Nanobody mutations against the sulfurtransferase SseA

The target is SseA, a 3-mercaptopyruvate sulfurtransferase from Bacillales, possibly just one domain of it. The site spans several short helical stretches and their neighboring loops, mixing hydrophobic and charged residues.

Target sequence: MQDVQQASASGSVVLIDSRYARRYAGLEEPIDAKAGHIPGAVNYFWKDVLNADGRWSGVDALEERFVKLGKDDAIIVYCGSGVSACPNVIALEEAGYTNVKLYSGSWSDWISYEENAVAIGNAEAHKDV

Starting nanobody: QVQLQESGGGLVQAGGSLRLSCAASGNISNDLAAGWYRQAPGKERELVAGIFGTRLIHYADSVKGRFTISRDNAKNTVYLQMNSLKPEDTAVYYCAVFSAKTVYEDNDMDYWGQGTQVTVSS

Numbering is sequential along each chain. Mutated residues always belong to the nanobody, and the partners they touch belong to the target. Every structure and outcome here is computed by a prediction model, not measured. Each variant is built on and compared with the current lead, initially the starting design.

What happens with arginine in place of Ala33, leucine in place of Phe98 and leucine in place of Asp106? Ala33 grazes Val83, Phe98 packs against Trp46, Val83 and Ser84, and Asp106 lies near the like-charged Glu28. Predicted binding is far weaker, and the model cannot place the nanobody reliably. Arginine may crowd Val83, but the effects cannot be separated.

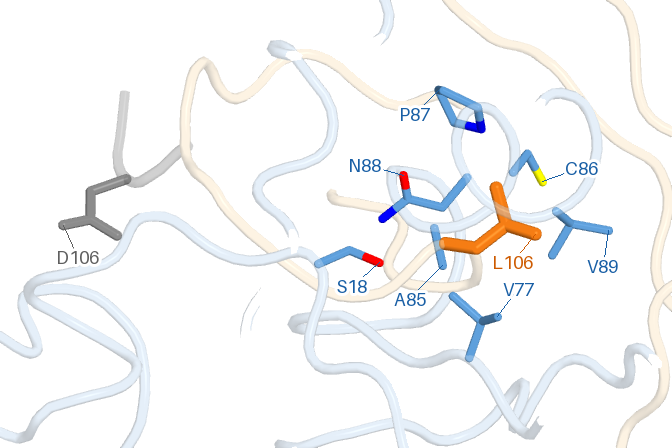
Leucine in place of Asp106, overlaid on the earlier pose near target Ala85, Cys86 and Pro87, with the old side chain gray, the new one orange and target residues blue. Dashes in these pictures mark polar contacts in a single prediction; some don't hold up in repeat predictions, and the text doesn't count them.

How does the nanobody fare with glutamine in place of Leu56, tyrosine in place of Thr102 and glutamate in place of Tyr104? Leu56, in CDR2, rests on target Trp56 and Ile90; in CDR3, Thr102's backbone hydrogen-bonds to Lys47, which Tyr104 brushes. The modelled interface improves, and this becomes the current lead. Gln56 keeps both partners, Tyr102 has no lasting contact and Glu104 only brushes Lys47, so the contacts leave the gain unexplained.

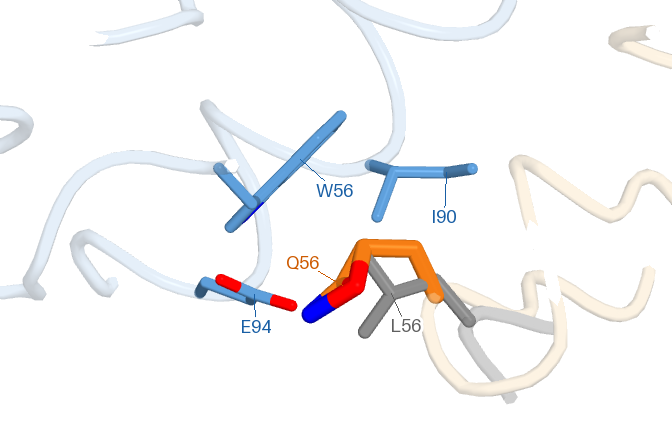
Glutamine in place of Leu56, with target Trp56, Ile90 and Glu94.

What about methionine in place of Gln56 and tyrosine in place of Asp108? Gln56 lies against target Trp56 and Ile90, while Asp108 now forms a salt bridge with Arg23. The pair is predicted to destabilize the complex greatly, leaving its arrangement uncertain. Losing the amide or adding a bulky ring could be responsible.

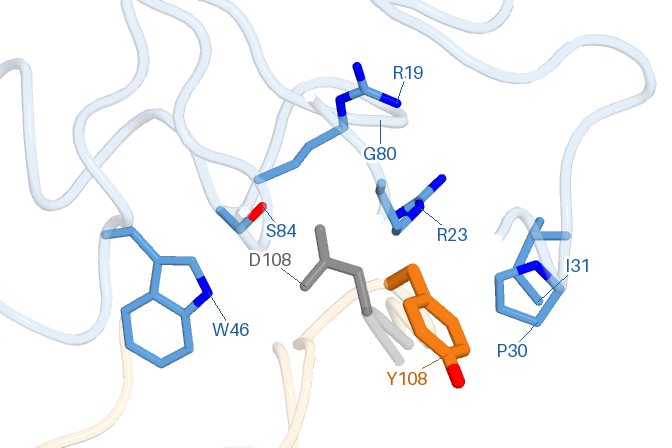
Tyrosine in place of Asp108, with target Arg23, Ile31 and Trp46.

What is the effect of methionine in place of Val103, which just reaches Phe45? Predicted binding is essentially unchanged, and the current lead stays. Met103 only skims Lys47, suggesting that neither hydrophobic side chain is buried enough to matter.

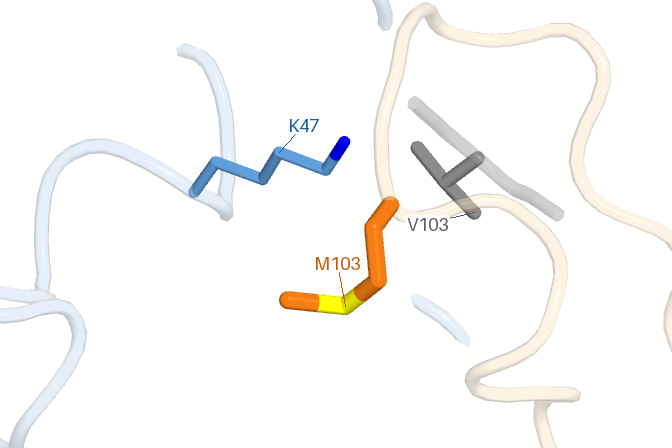
Methionine in place of Val103 near target Lys47, with the old binder overlaid on the new pose.

What follows from proline in place of Asp108 and valine in place of Met109? Asp108 pairs with Arg23, and Met109 has no consistent partner. The result is a predicted gain and a new current lead. Pro108 gives up the salt bridge and lightly touches Ile31 and Trp46, while Val109 stays clear of the target. Proline restricts the backbone and may help shape CDR3, though either mutation could contribute.

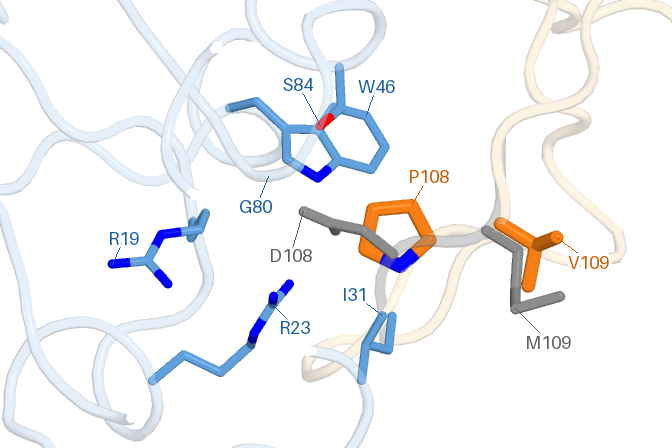
Proline in place of Asp108 and valine in place of Met109, with target Arg23, Ile31 and Trp46.

How does the model treat serine in place of Gly50, leucine in place of Ile51 and phenylalanine in place of Asp110? Gly50 grazes Ile90, Ile51 makes no regular contact, and Asp110 hydrogen-bonds to Ser81 and lies against Val83. The modelled interface deteriorates sharply, with no dependable placement. Phenylalanine cannot make aspartate's side-chain hydrogen bond, which is one possible cause.

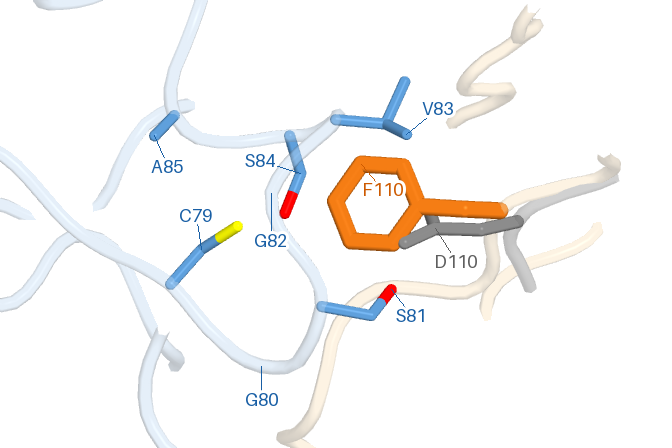
Phenylalanine in place of Asp110, overlaid on the earlier pose beside target Ser81, Gly82 and Val83.

What comes of leucine in place of Gly50, phenylalanine in place of Glu104 and leucine in place of Asp106? The old residues skim Ile90, skim Phe45 and pack against Tyr20, respectively. This variant is far less likely to bind, by the model, and its position is unresolved. Crowding at position 50 and the removal of CDR3's negative charges are both plausible reasons.

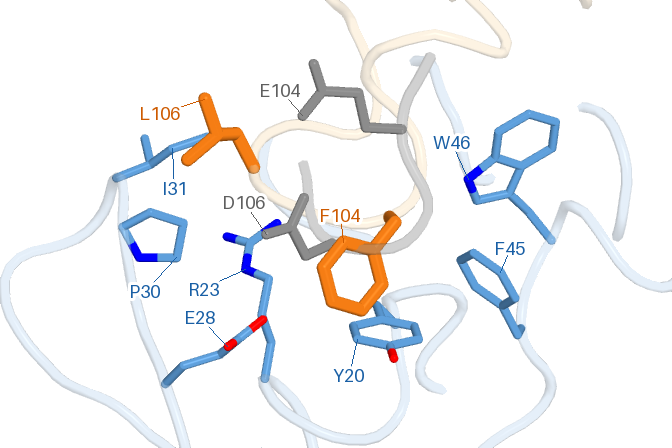
Leucine in place of Asp106 and phenylalanine in place of Glu104, overlaid on the earlier pose near target Tyr20 and Phe45.

What does threonine in place of Asp110 do, given aspartate's hydrogen bond to Ser81 and packing against Val83? Predicted binding is weaker. Thr110 keeps both contacts, but the nanobody's framework Arg45 loses its hydrogen bonds to the backbone of target Ser81 and Ser104. Aspartate's charge or shape may help hold that network together.

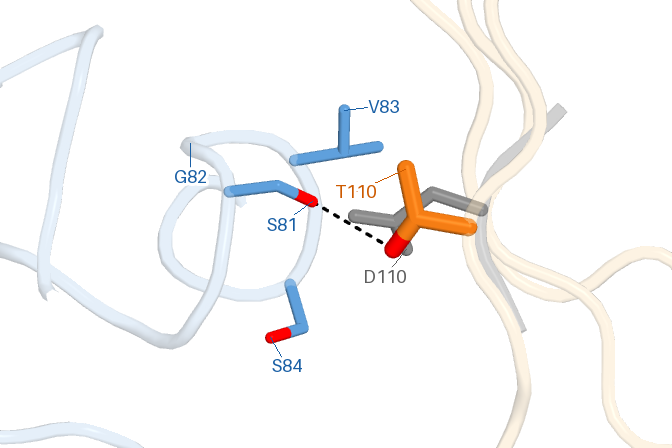
Threonine in place of Asp110, with target Ser81, Gly82, Val83 and Ser84.

What happens with asparagine in place of His58, a CDR2 residue that packs against Val89 and Ile90 and hydrogen-bonds to Glu93? The predicted loss is large, and no trustworthy complex emerges. Asparagine can also donate a hydrogen bond, but probably lacks the ring's reach and packing surface along this helix.

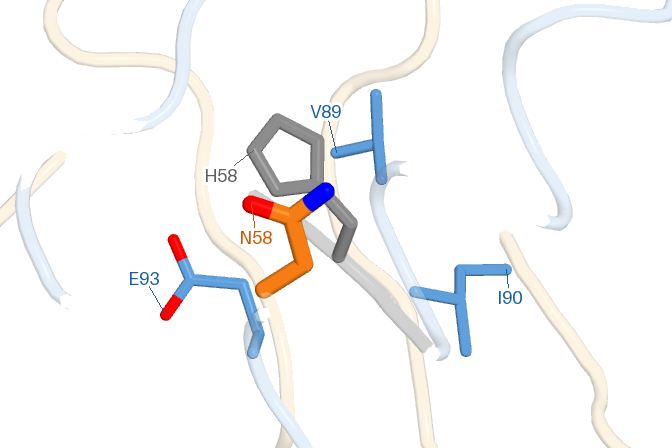
Asparagine in place of His58, with target Val89, Ile90 and Glu93.

What about leucine in place of Gln56 and glutamate in place of Val103? Gln56 covers target Trp56 and Ile90, and Val103 now skims Lys47. The modelled interface deteriorates severely, with no clear docking arrangement. Position 56 is the likelier cause, since it has much more contact with the target.

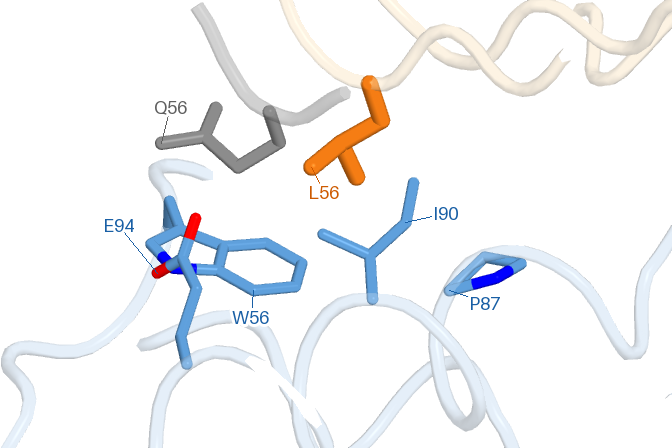
Leucine in place of Gln56, with target Trp56, Pro87, Ile90 and Glu94.

How do leucine in place of Phe52, isoleucine in place of Val97 and tyrosine in place of Asp106 affect things? Phe52 packs against target Leu50, Trp56 and Pro87, Val97 brushes Val83, and Asp106 rests on Tyr20. Together they are predicted to destabilize the complex. Leu52 no longer reaches Leu50, Ile97 still brushes Val83, and Tyr106 lies against Tyr20 and Phe45. A less well filled hydrophobic patch or the missing charge may explain it.

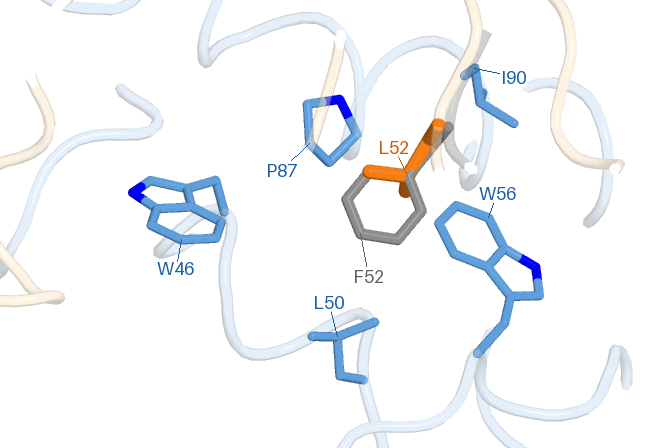
Leucine in place of Phe52, with target Trp46, Leu50, Trp56 and Pro87.

What is the effect of alanine in place of Phe98, whose ring in CDR3 packs against Trp46, Val83, Ser84 and Pro87? Predicted binding is far stronger, and this becomes the current lead. Ala98 only grazes Val83 and Ser84, but in the nanobody's CDR1, Leu32 settles onto Trp46 and Ala33 onto Val83 and Pro87. The ring apparently held CDR1 away from the target. The earlier leucine here came with other mutations, so it says little about size.

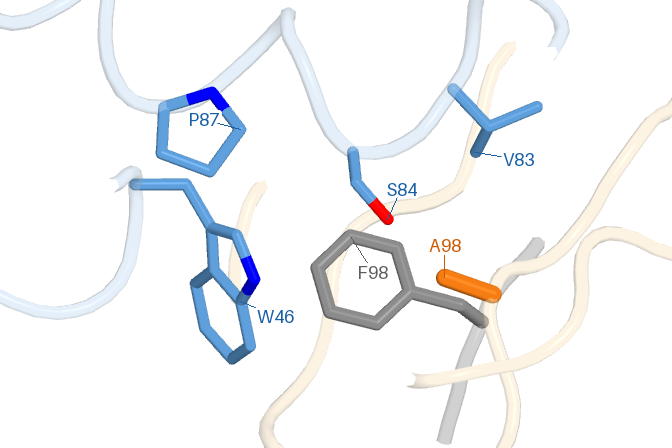
Alanine in place of Phe98, with target Trp46, Val83, Ser84 and Pro87.

What does leucine in place of Gln56 do alone, where glutamine meets target Trp56 and Ile90? The model finds binding far less likely and settles on no convincing orientation. A polar tip may suit the edge of this patch, near target Glu94. The starting design did dock with leucine, so the preference probably depends on the surrounding sequence.

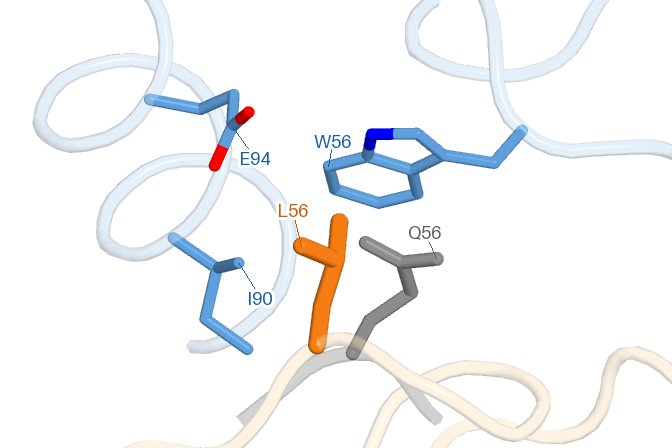
Leucine in place of Gln56, with target Trp56, Ile90 and Glu94.

What follows from aspartate in place of Asn107, which rests on Pro30? The modelled interface is about as good as before, and the current lead stays. Asp107 forms a salt bridge with Arg23 and hydrogen-bonds to Trp46 and Tyr20's backbone. However, the nanobody's Asp106 loses its salt bridge with Lys47, and His58 its packing against Glu93, so the changes seem to cancel.

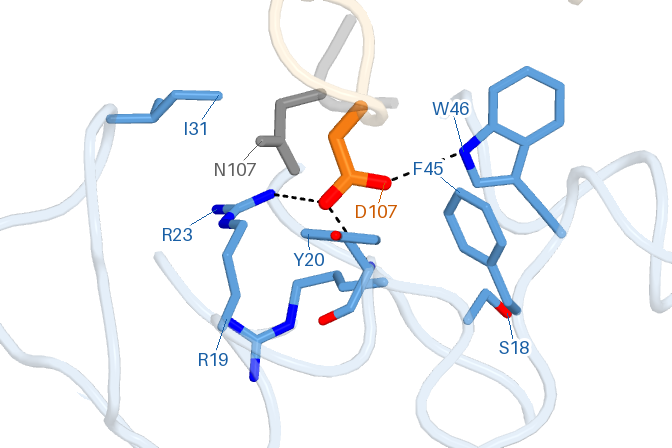
Aspartate in place of Asn107, with target Arg19, Tyr20, Arg23 and Trp46.

What about serine in place of Ile57 and serine in place of Asp106? Ile57 brushes Ile90, while Asp106 packs against Tyr20 and Phe45 and pairs with Lys47. There is a predicted loss. The serines keep the light contact and the packing, but the salt bridge disappears, making the lost charge the likelier cause.

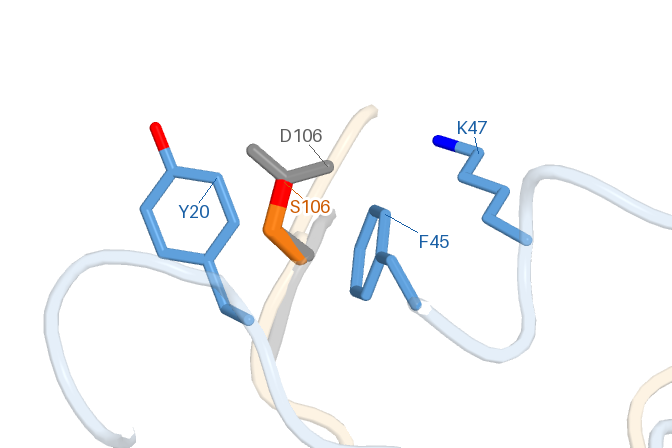
Serine in place of Asp106, with target Tyr20, Phe45 and Lys47.

How does the nanobody fare with leucine in place of Gln56 and aspartate in place of Pro108? Gln56 sits on target Trp56 and Ile90, and Pro108 now packs against Trp46. Predicted binding is much weaker, and the placement is uncertain. Leu56 alone produces such a loss, so aspartate's share is unknown.

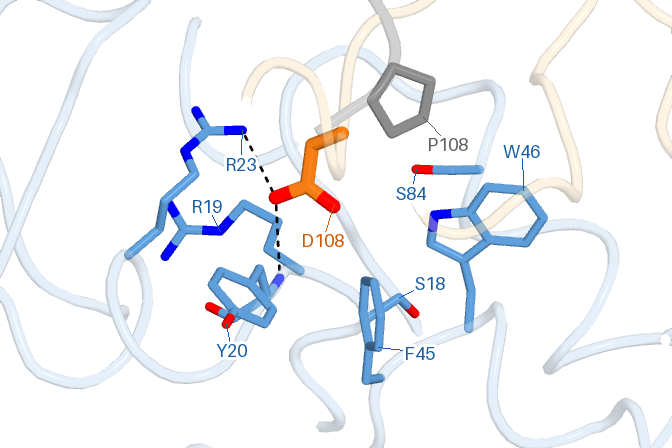
Aspartate in place of Pro108, with target Arg23, Phe45 and Trp46.

The best design overall carries Gln56, Ala98, Tyr102, Glu104, Pro108 and Val109. It is far more likely to bind than the start, by the model, although confidence in its interface is only moderate.

Final nanobody: QVQLQESGGGLVQAGGSLRLSCAASGNISNDLAAGWYRQAPGKERELVAGIFGTRQIHYADSVKGRFTISRDNAKNTVYLQMNSLKPEDTAVYYCAVASAKYVEEDNPVDYWGQGTQVTVSS

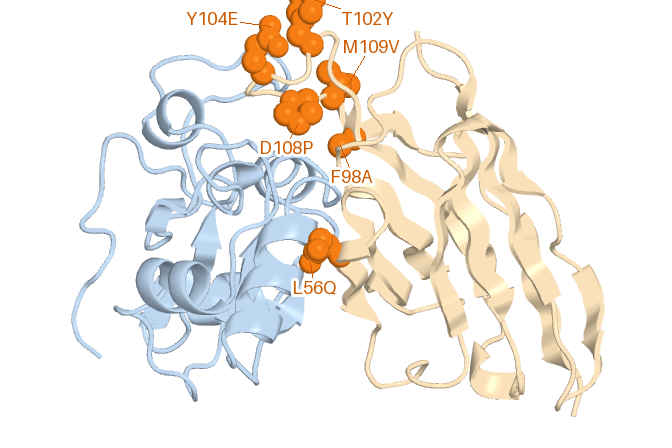
The final complex, with the target pale blue, the nanobody pale orange and side chains that differ from the start as orange spheres.

Against this target, the predictions favor a small side chain at nanobody position 98, leaving Leu32 and Ala33 room to meet target Trp46, Val83 and Pro87. In CDR2 they favor glutamine at 56, histidine at 58 facing Glu93 and, less certainly, an aromatic ring at 52. In CDR3 they favor aspartate at 110 beside Ser81, probably aspartate at 106 for Lys47, and proline at 108 together with valine at 109. The nanobody's framework also contributes, with Tyr37 and Arg45 bonding to the target's backbone and Leu47 and Trp112 supplying hydrophobic packing. The predictions argue against leucine at 56, asparagine at 58 and giving up Asp110. Enlarging Gly50 or Ala33 is also suspect, though neither is tested alone.